# Swaps in an antibody Fv against a TIGR03792 family protein

The target was a TIGR03792 family protein from Actinomycetota.

Target sequence: MVIEFLTFEVDPAERDEWLAEEERHWSRYLESRPGFAGKEMWVDDDDPGRVHAIIRWESQQAWDDVPRADVAAVDEAMGEWCREAAMRAFRVIRDC

Starting heavy (HC) and light (LC) variable domains, each numbered sequentially: VH: EVQLVQSGAEVKKPGSSVKVSCKASGGKLSAVIISWVRQAPGQGLEWMGAIFPIRNTTNYAQKFQGRVTITADESTSTAYMELSSLRSEDTAVYYCARRRASFRGFDYWGQGTLVTVSS VL: NFMLTQPHSVSESPGKTVTISCTRSSGSDIGLWIQWYQQRPGSAPTTVIYEFRYRASGVPDRFSGSIDSSSNSASLTISGLKTEDEADYYCQSSDFSTKILVFGGGTKLTVL

All structures and outcomes were computed rather than measured, so every effect described is a prediction.

## Trial 1

HC I54Y, S102Y and R104W were combined with LC R53Y. The original residues contacted target Glu80, Asp75, the Ala85 backbone and Asp64, respectively. The variant ranked far lower than the starting design, which remained the template for further swaps. It could not be placed reliably on the target, and no single swap could be blamed.

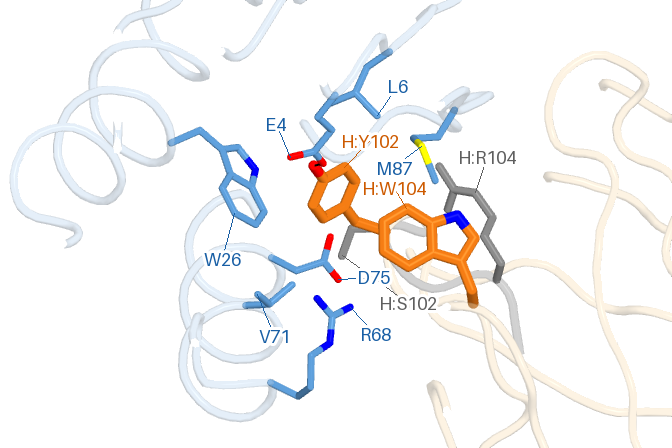
HC S102Y and R104W near target Trp26, Asp75 and Met87, with old side chains gray, new ones orange and target residues blue. Only one of the repeated predictions is pictured each time, with dashes for its possible hydrogen bonds; the text follows the consensus of the predictions, so the two can differ.

## Trial 2

LC K99L replaced a lysine that formed a salt bridge with target Glu84. A much weaker binder was expected, and its placement was uncertain. Leucine cannot pair with a carboxylate, suggesting that positive charge near this acidic residue mattered.

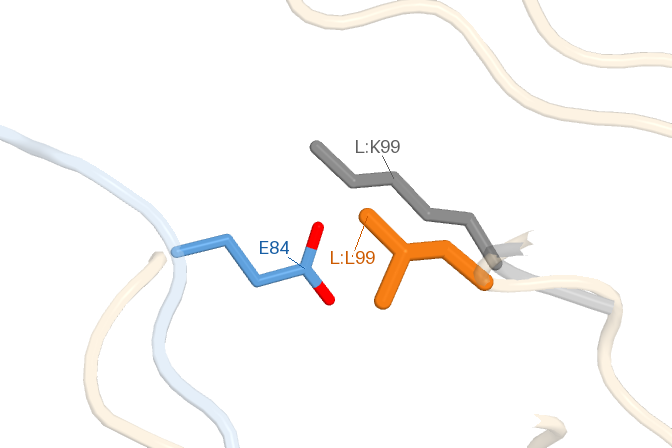
LC K99L beside target Glu84.

## Trial 3

HC F103N replaced a ring lying against target Arg68, Val71 and Ala72, while LC Y54W enlarged another touching Arg68. The pair ranked lower. HC Asn103 made no lasting contact, and LC Trp54 lay against target Gln60 and Asp64. Lost hydrophobic packing was a plausible cause, although two neighboring contacts with target Asp75 also disappeared.

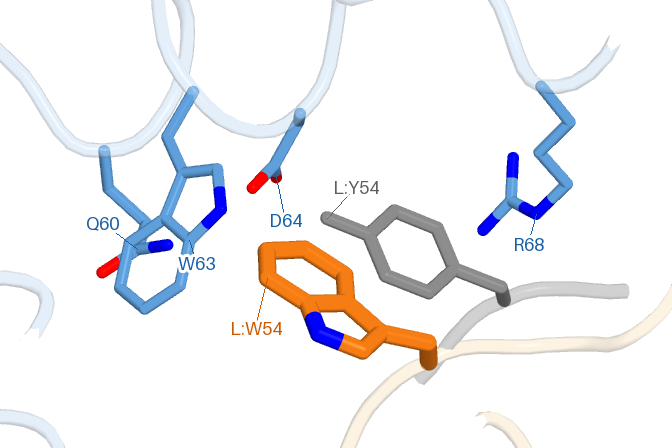
LC Y54W near target Gln60, Asp64 and Arg68.

## Trial 4

LC Y54F removed the hydroxyl from the tyrosine against target Arg68. The ranking was essentially unchanged, and the template was kept. LC Phe54 touched target Asp64 and Arg68, so the hydroxyl seemed dispensable. Target Glu84 exchanged its salt bridge to LC Lys99 for one to HC Arg104, suggesting that nearby charge mattered more than one fixed pairing.

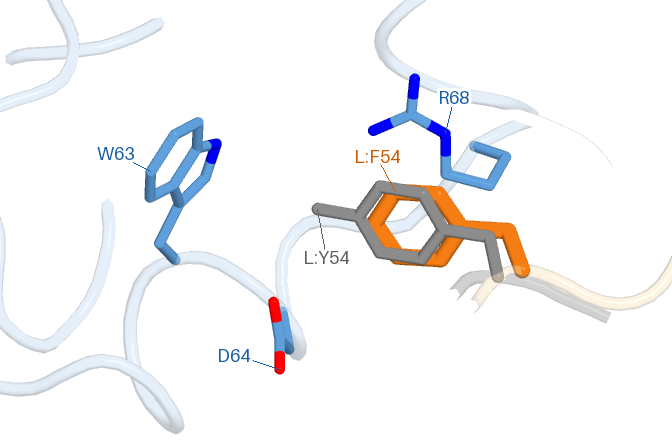
LC Y54F near target Asp64 and Arg68.

## Trial 5

HC I54R, R100K and F103V accompanied LC F96L. The old residues' target partners included Glu80, Glu76, Val71 and Ala85, respectively. This combination ranked far lower. No dependable model of the complex emerged, leaving the cause unresolved.

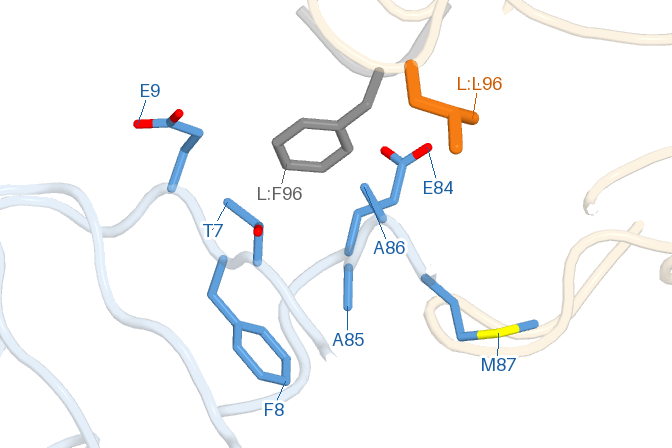
LC F96L, superimposed on the template's pose, near target Ala85 and Ala86.

## Trial 6

HC S102T altered a serine hydrogen-bonded to target Asp75. Alongside it, LC L32V changed a contact with target Met87, and LC Y50N and Y54W changed two with Arg68. The variant ranked about level with the template and was not adopted. HC Thr102 kept its packing without the hydrogen bond, while LC Val32 and Asn50 largely lost contact. LC Trp54 spread across target Trp63, Asp64 and Arg68, perhaps compensating.

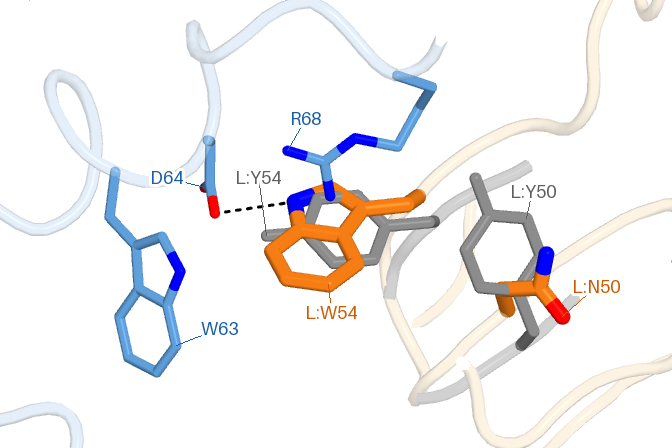
LC Y54W and Y50N near target Trp63, Asp64 and Arg68.

## Trial 7

HC R104L replaced an arginine hydrogen-bonded to the backbone of target Ala85. The result was expected to be a much weaker binder and had no reliable docking position. The site probably needed a long, charged hydrogen-bond donor, a role leucine cannot fill.

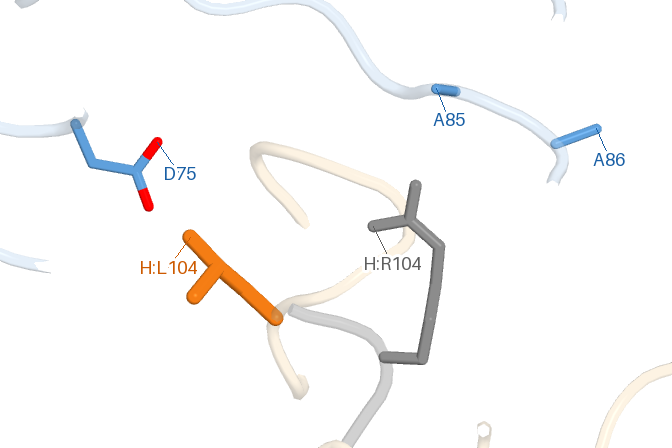
HC R104L near target Asp75, Ala85 and Ala86.

## Trial 8

HC G105D added a carboxylate where glycine had made no stable target contact. It ranked far higher and became the template. HC Asp105 formed a salt bridge with target Arg68, while LC Tyr54 left that arginine and hydrogen-bonded to target Asp64. Giving a charge partner to an arginine previously met by aromatic rings likely explained the gain.

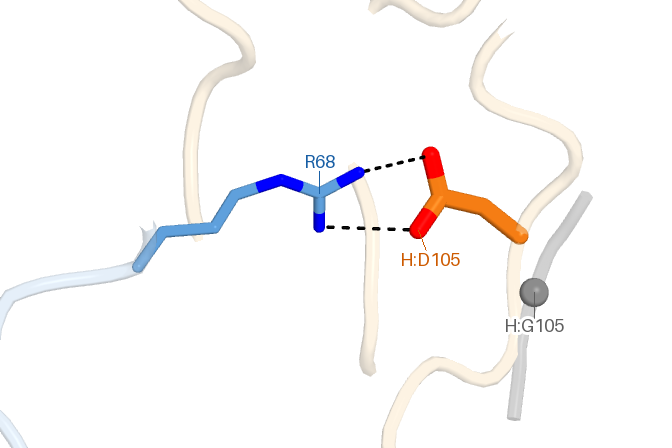
HC G105D beside target Arg68.

## Trial 9

HC I54K put lysine in place of an isoleucine resting against target Glu80. The design ranked far lower. Lysine still touched the glutamate but formed no salt bridge. The contacts did not explain so large a drop.

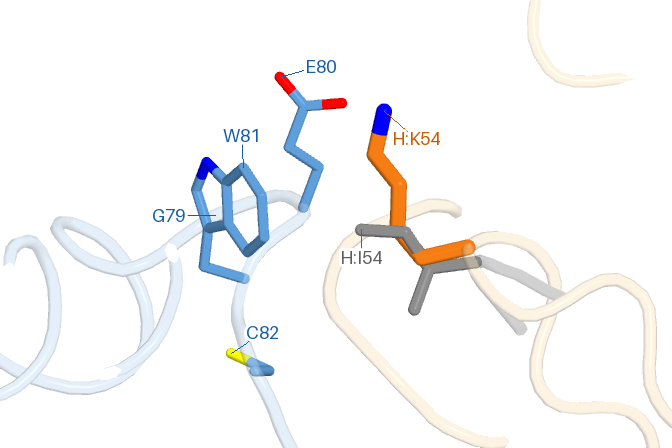
HC I54K near target Glu80 and Cys82.

## Trial 10

HC S30R, R55Y and R100L were joined by LC R53P. The serine had grazed target Glu76, and the three arginines had paired with target Glu14, Glu76 and Asp64, respectively. A weaker binder was predicted. HC Arg30 took over the Glu76 bridge, HC Tyr55 hydrogen-bonded to target Glu80, Cys82 and Arg83, and HC Leu100 packed around target Val71. These gains may not have offset the lost Glu14 and Asp64 bridges.

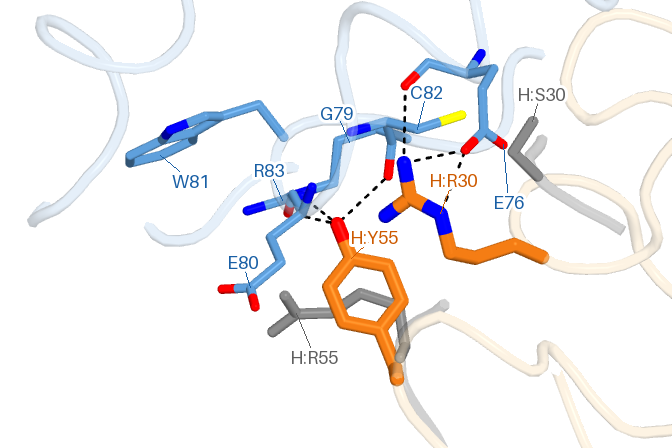
HC R55Y and S30R near target Glu76, Glu80 and Arg83, with the template superimposed on the new pose.

## Trial 11

HC R55D reversed a charge paired with target Glu14 and close to Arg83, and HC A101K lengthened a residue touching target Glu84. Together they ranked far lower. HC Lys101 bridged to target Asp75, but HC Asp55 scarcely reached Arg83. The binder shifted and lost links to target Glu14, Glu76 and Ala85, which probably outweighed the new bridge.

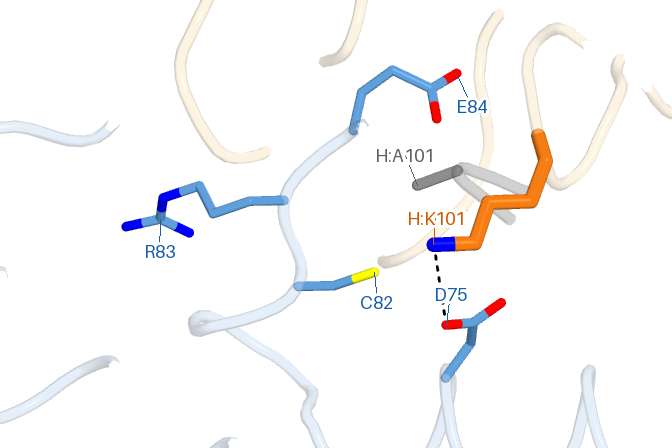
HC A101K near target Asp75 and Glu84.

## Trial 12

HC R100Y replaced an arginine that touched target Ala72 and paired with Glu76, while LC G31K changed a residue lacking stable contact. The variant ranked higher, and both swaps entered the template. HC Tyr100 lay against both target residues and hydrogen-bonded to Glu76. HC Ala31 also reached Glu76, and the HC Ala101 backbone bonded to target Asp75. LC Lys31 stayed unengaged, making tyrosine the likelier, though unproven, contributor.

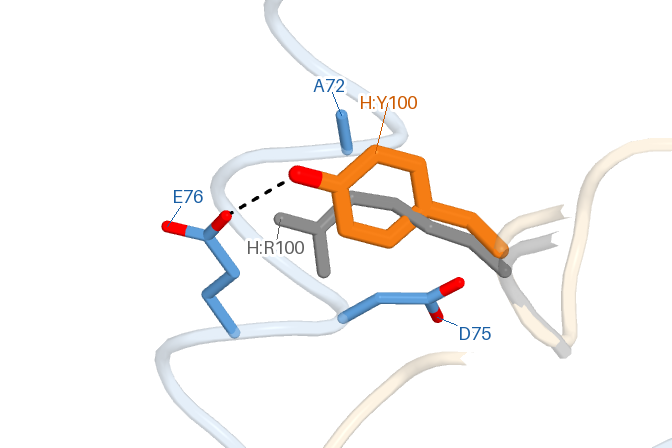
HC R100Y near target Ala72, Asp75 and Glu76.

## Trial 13

HC S102Y and R104F replaced a serine hydrogen-bonded to target Asp75 and an arginine that, in this template, only brushed target Met87. The design was expected to be a weaker binder. HC Tyr102 reached target Glu4, Leu6, Trp26, Val71 and Met87, and HC Phe104 met target Ala85 and Met87. The extra packing apparently could not replace serine's side-chain hydrogen bond or arginine's charge.

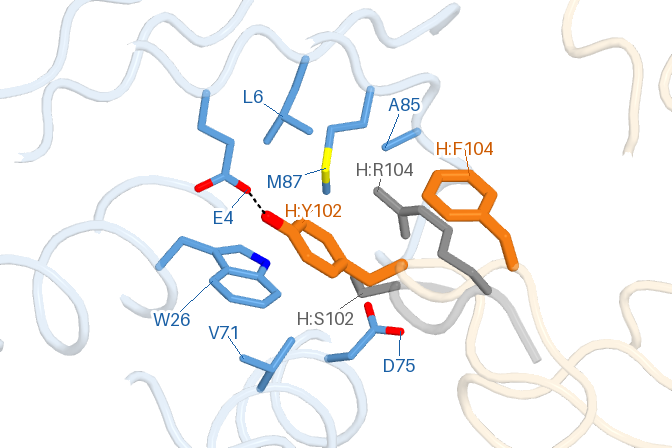
HC S102Y and R104F near target Trp26, Asp75 and Met87.

## Trial 14

HC A31H, I33R and F103E came with LC K99N. On the target, the alanine had touched Asp75 and Glu76, the isoleucine Glu84, and the phenylalanine Arg68, Val71 and Ala72; the lysine only skimmed Glu84 here. The set ranked far lower. HC Arg33 gained a Glu84 bridge, but HC Glu103 kept only marginal contact and LC Asn99 none. Losing hydrophobic packing or the lysine's charge may have been responsible.

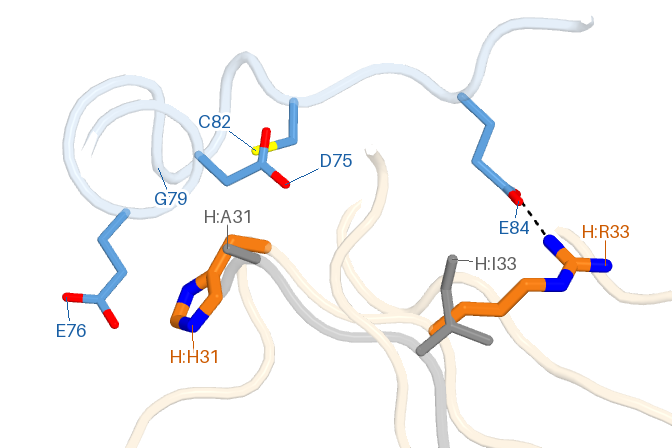
HC A31H and I33R near target Asp75, Glu76 and Glu84.

## Trial 15

HC N56G and F103L were combined with LC W33Q and Y54H. The asparagine had no stable partner, the phenylalanine covered target Arg68, Val71 and Ala72, the tryptophan touched Met87, and the tyrosine hydrogen-bonded to Asp64. A stronger binder was expected, and all four swaps joined the template. HC Leu103 retained target Val71, LC His54 rested against target Asp64, and LC Gln33 hydrogen-bonded to the target's Met87 backbone. That bond and a new contact between HC Ser102 and target Trp26 may have helped, but no swap was tested alone.

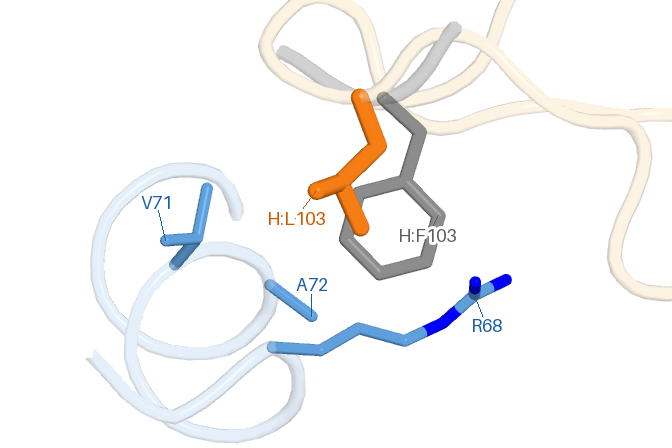
HC F103L near target Arg68, Val71 and Ala72.

## Trial 16

HC Y100P and L103F accompanied LC K31G and F96Y. The tyrosine had engaged target Ala72 and Glu76, the leucine Val71, and the phenylalanine Glu84 through Ala86; the lysine had no regular partner. The variant ranked far lower. HC Pro100 kept only target Ala72, HC Phe103 regained target Arg68, and LC Tyr96 lost target Glu84. The Trp26 contact and Met87 bond to the target also vanished. Proline may have distorted the loop as well as giving up the Glu76 hydrogen bond.

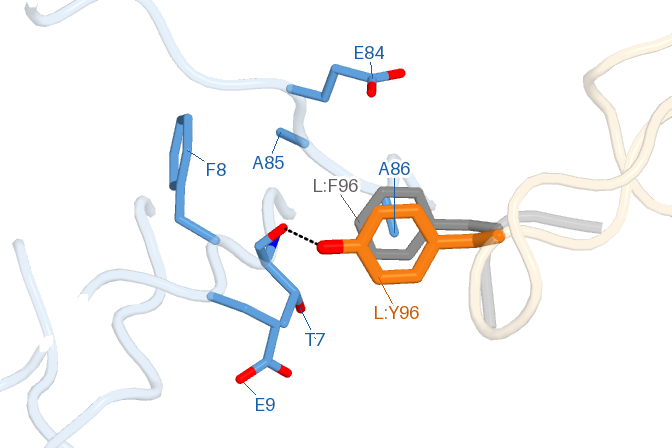
LC F96Y near target Glu84, Ala85 and Ala86.

## Trial 17

HC Y100V and S102R replaced side chains hydrogen-bonded to target Glu76 and Asp75, respectively. The pair ranked lower than the template. HC Val100 touched target Ala72 and Asp75, while HC Arg102 bridged to target Glu4 and packed around Leu6 and Trp26. Both hydroxyl-mediated bonds were gone, which plausibly cost more than the longer reach gained.

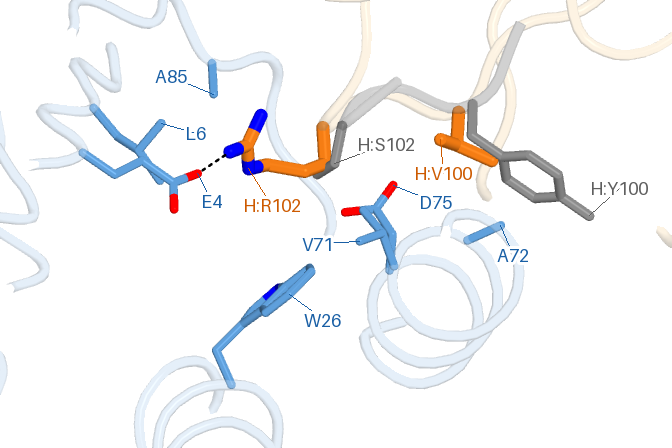
HC S102R and Y100V near target Glu4, Trp26 and Asp75.

## Trial 18

HC R55Y and Y100T were made with LC Y50H and R53N. The old residues' target partners included Glu14, Glu76, Arg68 and Asp64, respectively. This was expected to be a much weaker binder. Its placement was too uncertain to assign contacts, although removing two salt-bridging arginines may have contributed.

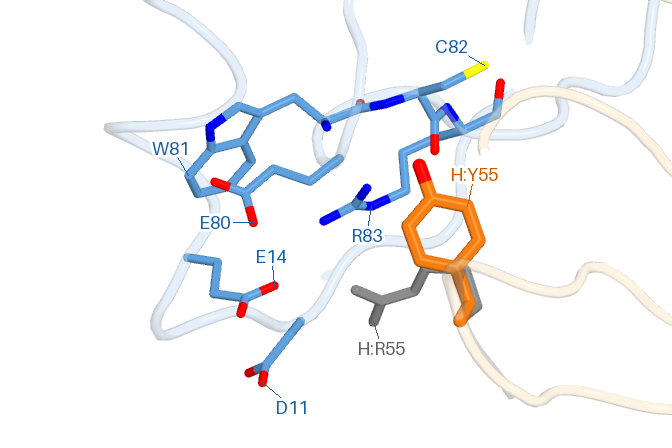
HC R55Y, superimposed on the template's pose, near target Glu14 and Arg83.

## The resulting design and the target's preferences

The best design came from trial 15 and ranked far higher than the start, with a confidently predicted interface. It carried HC N56G, R100Y, F103L and G105D, and LC G31K, W33Q and Y54H.

Final sequences: VH: EVQLVQSGAEVKKPGSSVKVSCKASGGKLSAVIISWVRQAPGQGLEWMGAIFPIRGTTNYAQKFQGRVTITADESTSTAYMELSSLRSEDTAVYYCARRYASLRDFDYWGQGTLVTVSS VL: NFMLTQPHSVSESPGKTVTISCTRSSGSDIKLQIQWYQQRPGSAPTTVIYEFRHRASGVPDRFSGSIDSSSNSASLTISGLKTEDEADYYCQSSDFSTKILVFGGGTKLTVL

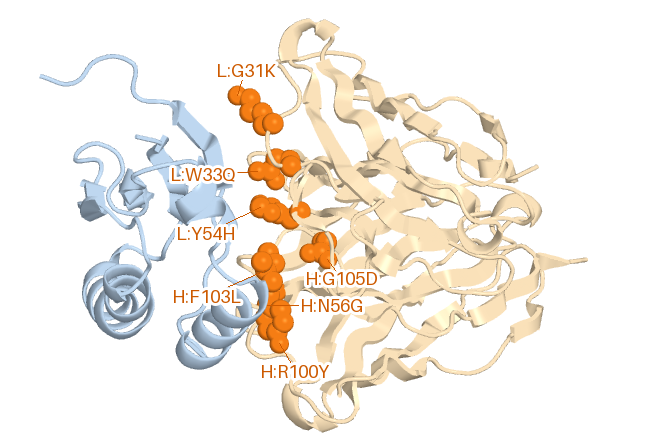
The whole final complex, with the target pale blue, the binder pale orange and changed side chains as orange spheres.

The predictions favored well-placed partners for the target's charges. Single swaps gave the clearest support to an acid at HC 105 facing target Arg68, lysine at LC 99 near target Glu84, and arginine at HC 104 by the target's Ala85 backbone. Arginines at HC 55, HC 99 and LC 53 supplied further bridges to target Glu14, Glu84 and Asp64.

Combined swaps pointed more tentatively to tyrosine at HC 100 for target Glu76, a small hydroxyl residue at HC 102 for Asp75, leucine at HC 103 for Val71, and a hydrogen-bonding residue at LC 33 for the Met87 backbone. HC Ile33, Phe52 and Ile54 and LC Phe96 provided hydrophobic packing between target Glu80 and Ala86, while LC 54 tolerated several rings.

The predictions disfavored lysine at HC 54 and leucine at HC 104 or LC 99. Designs with bulky residues at HC 102 or polar ones at HC 103 also ranked lower, even when they made new contacts.